The target is a bacterial prohead serine protease domain-containing protein: MAGKNGDALGTVWGWASTEALDSQGDIISTGAVKEALGAYSRWRNVREMHEPRAIGVASHLSLMPKGLLVGADIYDKKCWDKIKRGIYKGFSVGGVVTSKRPRNFEGKTVDVITGMTIAEISVVDQPANPEAGFILVCERKE

The starting design is a 72-residue minibinder: MKIEKIKKKIEKTLKKAYKNDPEKLELVEEILDIELKEIFESIIDLPTKGYYISDLSVNKNKTLKLTLKKKK

Backbone model:
Amino acid sequence: MAGKNGDALGTVWGWASTEALDSQGDIISTGAVKEALGAYSRWRNVREMHEPRAIGVASHLSLMPKGLLVGADIYDKKCWDKIKRGIYKGFSVGGVVTSKRPRNFEGKTVDVITGMTIAEISVVDQPANPEAGFILVCERKE
Amino acid sequence: MKIEKIKKKIEKTLKKAYKNDPEKLELVEEILDIELKEIFESIIDLPTKGYYISDLSVNKNKTLKLTLKKKK
């Protein structure tokens, strides 16, 4: 089904990153993503669960005021089946934090990531960012 | 086709499918309230590339699901 012509099994869309507080107590600033995006966009590698194995390509990347919108073409059948079944629920960025600063928010310290690299974007079962759930799953069939 | 026309077509199809499912109807309205023209633009050109929408649904995680079939 990953087509006779090499077509993707489908495309999945959603936020890879926004400025929402994530489950690790971090906020990734849009500025950090903006600086990291150039290098990532040359590779556009998409993994699953941050495993070192590409299963797709980020064919659409758009940095918007809310965050990084991604459309990922998926070529791996087992990964695609998990997306269709709702086992994988959203995106997560993977990379190295190069700078951050603490900020008080409601009496708690959170870290704002002000610099980073993006080594890959993954499809995952539980996105750290609560806004990174899939918005559109678009399956292609012959 | 304009984005509003594709959104209305999706809305009509889903509301008909879910006419007796109030939870799904609420999800349809939430999903179609999203202002993400980049996503809908990716759908608009599909007929010129030989695809049509053969299935359409929403799930509890507010995800819109499309199945595209290639004309043979």

The site centers on the target's C-terminal strand, I135 to K141, and a neighboring hydrophobic patch of W13, W15, M64 and L69. The binder's second strand pairs with that strand through backbone hydrogen bonds, while its second helix covers the patch with L36, E38, I39 and S42.

All structures and binding effects here are computed, not measured. Each candidate makes its swaps on the best design so far, and they carry forward only if they improve it.

## Candidate 1: Helix, loop and first strand

Problem: Could E38A+P47G+Y51K boost affinity for the target?

Solution: No, predicted binding falls sharply. A38 gives up the glutamate's contacts with target M64 and L69. Y51 hydrogen-bonds to target D7 and rests against R140, whereas K51 puts a positive charge near that arginine, probably repelling it. The binder shifts, and its L36 leaves the patch. Position 47 has no lasting contact either way.

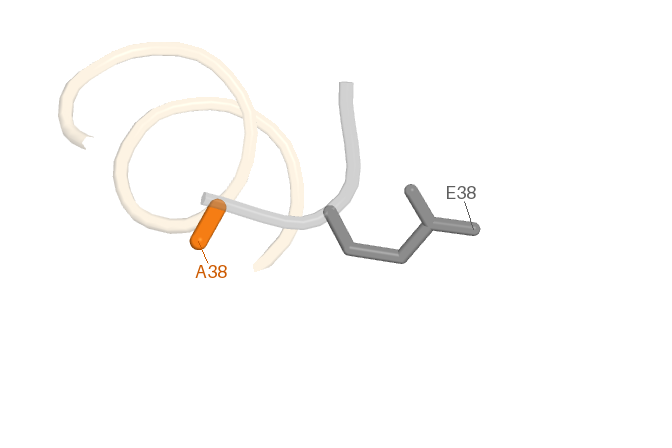
E38A, with the old binder laid onto the new pose and no target residue near enough to draw; close-ups show old side chains gray, new ones orange and target residues blue. Each close-up shows one of several predicted models, with close polar atoms joined by dashes; the discussion ignores those that don't recur across predictions.

## Candidate 2: Three charged residues

Problem: Does E35Q+K65R+K70A enhance binding?

Solution: Yes, the predicted gain is large. Where E35 has no lasting contact, Q35 hydrogen-bonds to target T11 and W13 and touches L136 and C138. A neutral amide is plausibly easier to bury there than a charge. R65 keeps the lysine's bond to the target's K84 backbone, adds one to I83 and lies against V137. A70 retains its backbone pairing and meets target E142.

The binder also resettles, with its L27 and I31 replacing L36 on the patch. All three swaps carry forward and share the credit.

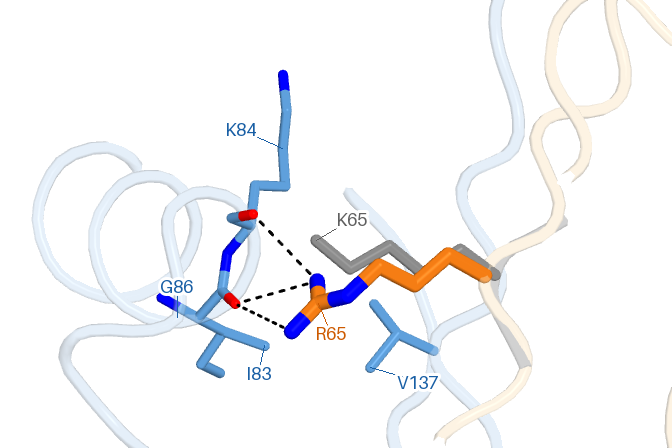
K65R beside target I83, K84, G86 and V137.

## Candidate 3: Glycines in the helix

Problem: Could L27G+I34G weaken the interaction?

Solution: Yes, it is expected to be far weaker. L27 covers target W15 and M64, and I34 covers W13. Glycine has no side chain to do either job and may also loosen the helix. The binder moves, and its I31 loses much of its packing.

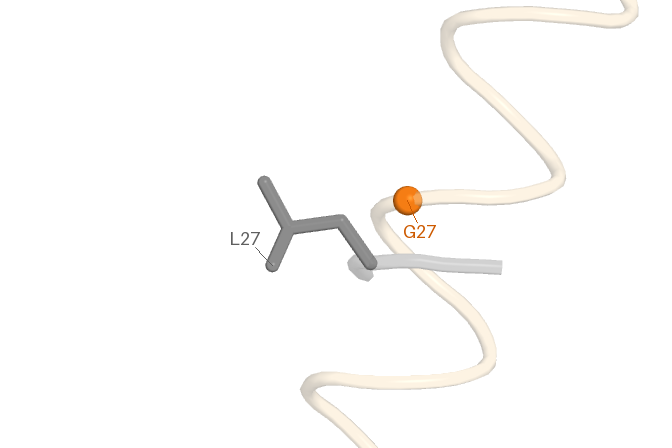
L27G, with the old binder laid onto the new pose and no target residue near enough to draw.

## Candidate 4: Three aromatic rings

Problem: After V28Y+L64F+R65F, does the binder attach better?

Solution: No, it is predicted to attach much less well. F64 keeps the backbone pairing but loses the leucine's contact with target L136. F65 touches target K84 and V137, but its ring cannot donate arginine's hydrogen bonds. Y28 finds no steady partner, and binder L27 and I31 lose patch contacts as the pose changes.

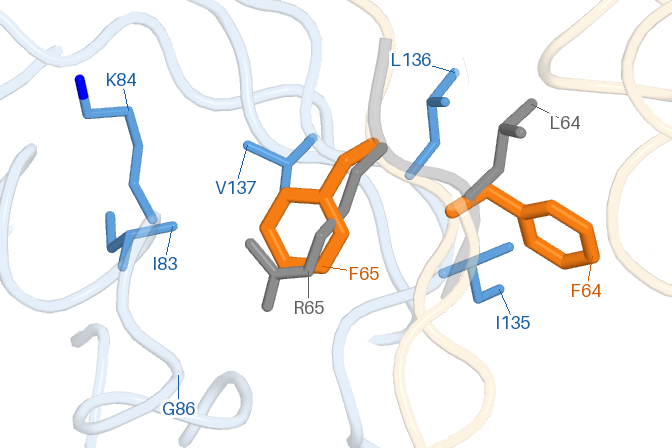
R65F and L64F with target I83, K84, I135, L136 and V137.

## Candidate 5: Methionines and a histidine

Problem: Could L27M+S42H+L68M boost affinity?

Solution: No, computed binding drops steeply. M27 loses the leucine's hold on target W15 and M64, while M68 preserves the strand pairing. H42 reaches target T11, W13 and C138, where serine only grazes R140. Binder L36 returns to the patch and I31 withdraws, suggesting a slide toward the starting arrangement.

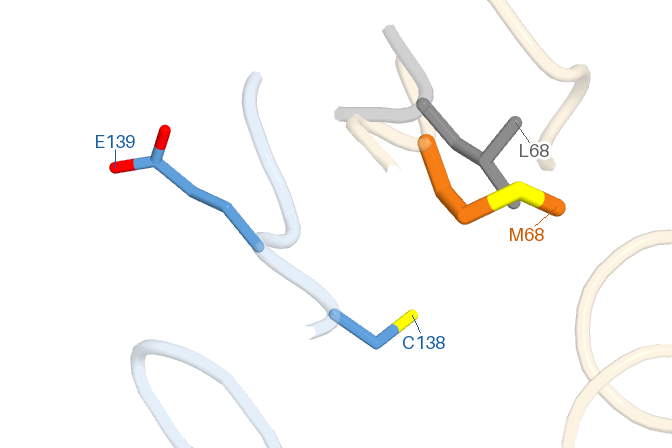
L68M beside target C138 and E139.

## Candidate 6: Helix and first strand

Problem: Does L32V+I34K+Y51L enhance binding?

Solution: No, predicted binding is greatly reduced. All three positions let go of the target: 32 of its faint touch on L136, 34 of W13, and 51 of R140. Charged lysine is probably a poor substitute for isoleucine on this patch. In the shifted pose, binder E38 gains a salt bridge to target K66, but binder L27 and I31 lose packing.

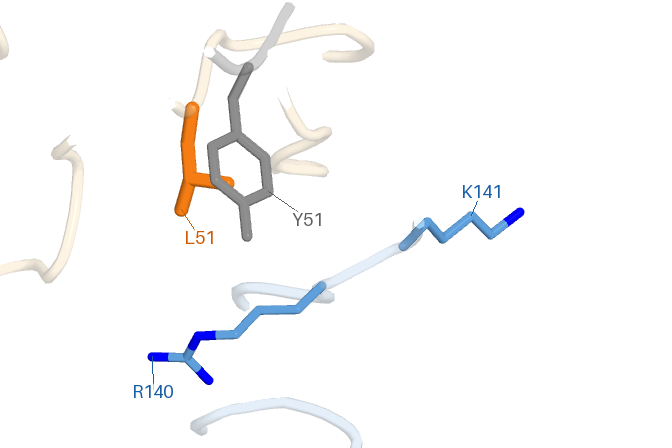
Y51L near target R140 and K141.

## Candidate 7: The strand's threonines

Problem: Could T63I+T67L weaken the interaction?

Solution: Yes, severely, according to the prediction. T63 hydrogen-bonds to the backbone of target F134, and T67 lies against target E139 and K141. Both replacements are larger and lack a hydroxyl, which may suit these polar partners poorly. The variant cannot be placed reliably, so its contacts are unknown.

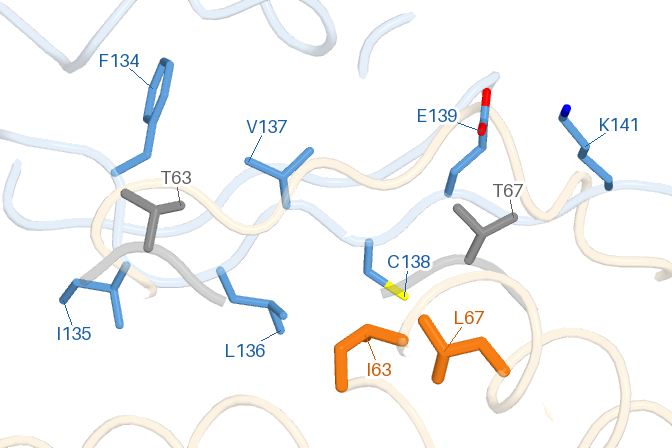
T63I and T67L laid onto the earlier design's pose, beside target F134 through E139 and K141.

## Candidate 8: Charges in mid-strand

Problem: After L32M+R65H+L66D, does the binder hold on better?

Solution: No, its modelled hold is far poorer, and no trustworthy pose emerges. The old contacts offer clues. Histidine may be too short for R65's bonds to the target's I83 and K84 backbone, and aspartate brings a charge where L66 meets target C138. L32 has only a glancing contact to lose.

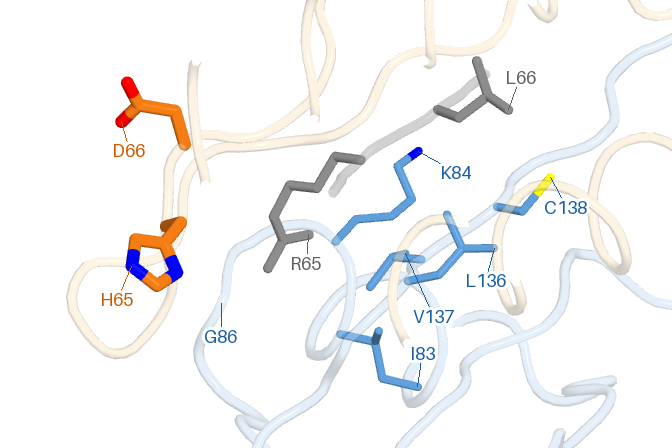
R65H and L66D laid onto the earlier design's pose, near target I83, K84 and L136 through C138.

## Candidate 9: A charge reversal and a ring

Problem: Could E38K+L66Y boost affinity?

Solution: No, predicted binding declines. K38 turns a like-charge encounter with target D73 into a salt bridge, and Y66 adds target L136 to the leucine's contacts. Both look attractive, but binder Q35 loses its bond to target T11 and its contact with L136. The tyrosine may be crowding it.

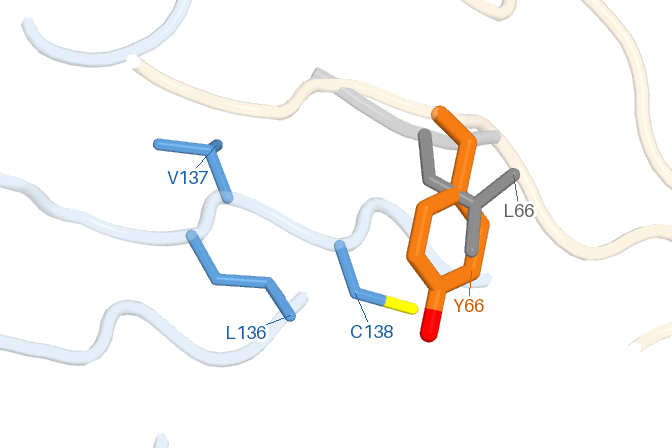
L66Y beside target L136, V137 and C138.

## Candidate 10: Both ends of the strand

Problem: Does L64I+A70D enhance binding?

Solution: No, a large loss is predicted. I64 keeps the leucine's partners, though it branches closer to the backbone. D70 stays paired with target K141 but loses alanine's contact with E142, possibly because the two acids repel. Binder Q35 also stops resting against target W13.

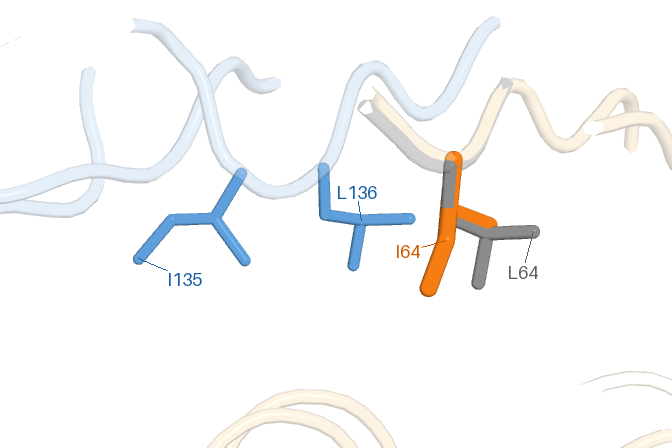
L64I beside target I135 and L136.

## Candidate 11: Two shorter side chains

Problem: Could I31V+K62Q weaken the interaction?

Solution: Yes, the modelled interaction is much weaker. I31 nestles among target W13, L69, I135 and L136. Valine is just one carbon smaller, yet holds none of them in the shifted pose, and binder I34 and Q35 lose contacts too. Q62 gives up only a brush with target I135, making position 31 the likelier cause.

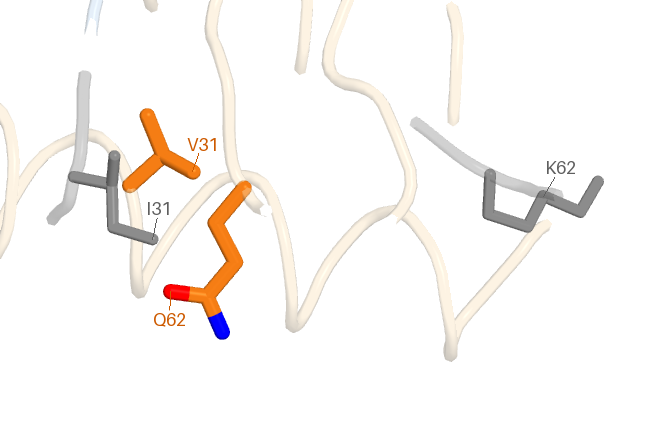
I31V and K62Q, with the old binder laid onto the new pose and no target residue near enough to draw.

## Candidate 12: An acid and two lysines

Problem: After E29K+Q35E+T48K, does the binder attach better?

Solution: No, it is expected to attach less well. E35 keeps the bond to target W13 and gains a salt bridge with R140, but loses the T11 bond and the L136 contact. Positions 29 and 48 have no steady contact before or after, which suggests that the preference is for an amide at 35.

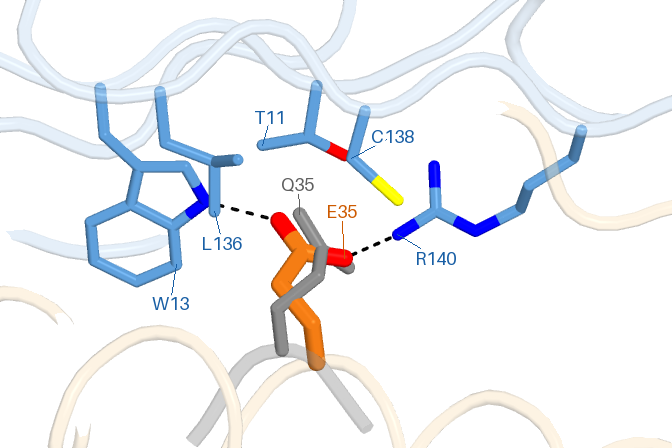
Q35E among target T11, W13, L136, C138 and R140.

## Candidate 13: Redistributing charge

Problem: Could E38N+R65I+L68E boost affinity?

Solution: No, predicted affinity is far lower. E68 gains contact with target C138 and a salt bridge to R140. However, N38 loses the glutamate's bond to target H60, I65 loses the arginine's bonds to target I83 and K84, and binder Q35 parts from target T11. The new bridge apparently cannot cover those costs.

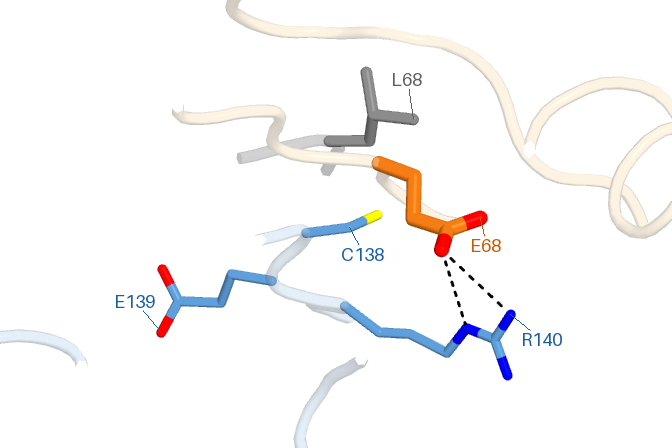
L68E beside target C138, E139 and R140.

## Candidate 14: Neighbors on the helix

Problem: Does I31L+L32A enhance binding?

Solution: No, computed binding is much reduced. Of isoleucine's four target partners, L31 only skims L136, and A32 has no lasting contact. The binder shifts, pulling its L27 off target W15. Leucine is as large as isoleucine, so shape may matter at 31, although L32A could contribute.

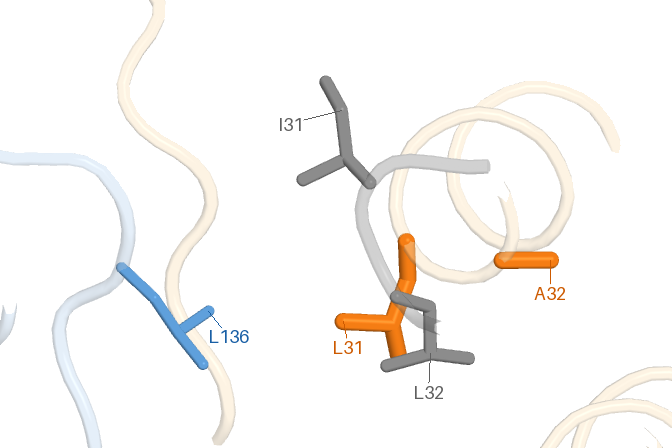
I31L and L32A near target L136, with the old binder laid onto the new pose.

## Candidate 15: Two loop positions

Problem: Could L46K+T48H weaken the interaction?

Solution: Unlikely; it is predicted to strengthen it. Neither original residue has a steady target contact, and nor does K46. H48, however, hydrogen-bonds to target E142, and binder Y51 gains a bond to the same glutamate. Histidine's longer reach than threonine plausibly helps secure the target's tail. Both swaps join the best design so far.

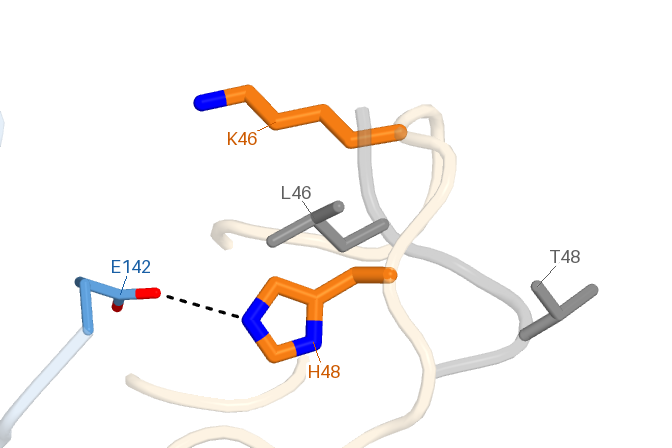
T48H and L46K with target E142, the old binder laid onto the new pose.

## Candidate 16: Branched side chains

Problem: After L27I+K62I+L64V, does the binder hold on better?

Solution: No, its predicted hold is far weaker. I27 still covers target W15 and M64, V64 still meets target L136, and position 62 remains peripheral, so these contacts do not explain the drop. Losses elsewhere may contribute: binder Q35 leaves target L136, and binder S42 and Y51 lose contacts with target R140.

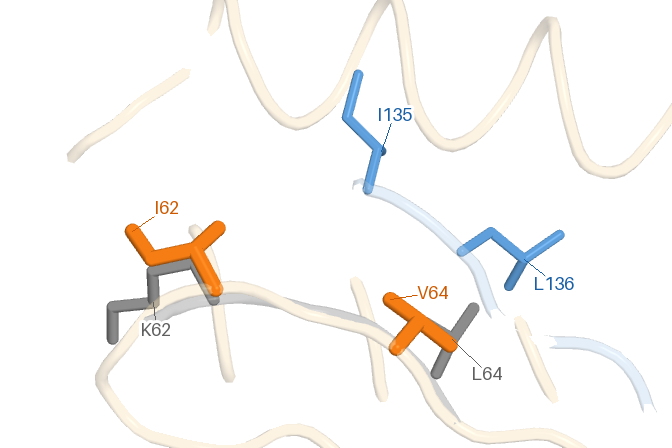
L64V and K62I beside target I135 and L136.

## Candidate 17: First helix and second strand

Problem: Could I10V+L66I+K69E boost affinity?

Solution: No, predicted binding stays about level. Position 10 makes no steady target contact. I66 keeps the leucine's backbone pairing and its contact with target C138, while E69 lies against target K141 as the lysine does. The swaps seem tolerated but are not carried forward.

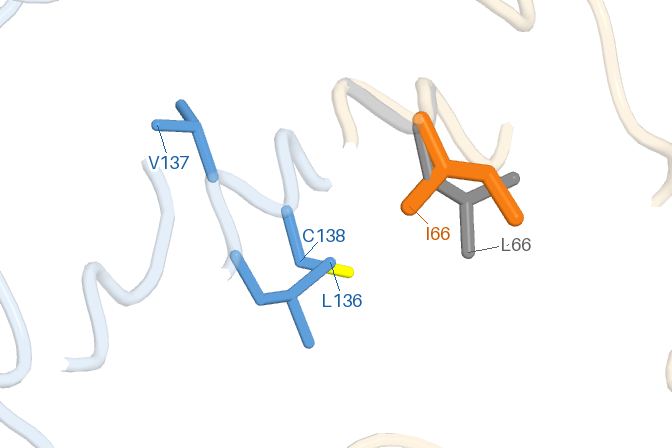
L66I beside target L136, V137 and C138.

## What this target wants

The best design overall is candidate 15, which carries E35Q+L46K+T48H+K65R+K70A. Its interface is confidently modelled, and it is predicted to bind far better than the start.

Its sequence is: MKIEKIKKKIEKTLKKAYKNDPEKLELVEEILDIQLKEIFESIIDKPHKGYYISDLSVNKNKTLRLTLKAKK

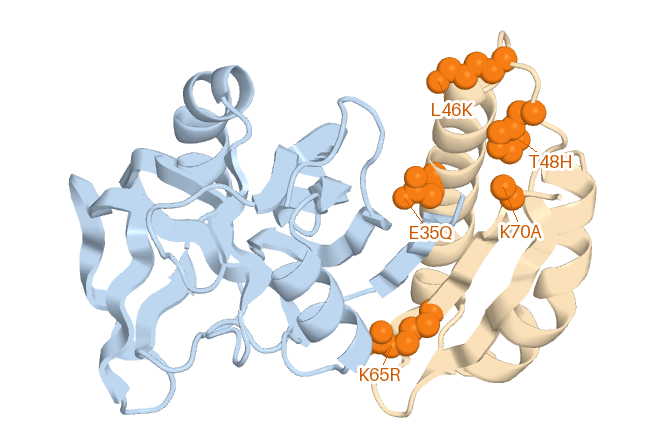
The final complex, with the target pale blue, the binder pale orange and side chains that differ from the start as orange spheres.

Because the swaps come in groups, preferences at single positions are inferences. The predictions favor a binder strand paired with the target's through positions 64, 66, 68 and 70. Along it, they favor threonines at 63 and 67, leucine at 64, arginine at 65 to reach the target's backbone, leucine or isoleucine at 66, and a small alanine at 70.

On the binder's helix, they favor hydrophobic L27, I31 and I34 over the tryptophan patch, with neutral Q35 bonding to target T11 and W13. Nearby, binder H48 and Y51 supply hydrogen bonds to target E142.

The predictions argue against trimming or reshaping the helix's hydrophobic anchors, removing the strand's side-chain hydrogen bonds, and placing an acid or a bulky ring at binder position 66. They also discourage chasing a new salt bridge at the expense of existing packing and hydrogen bonds.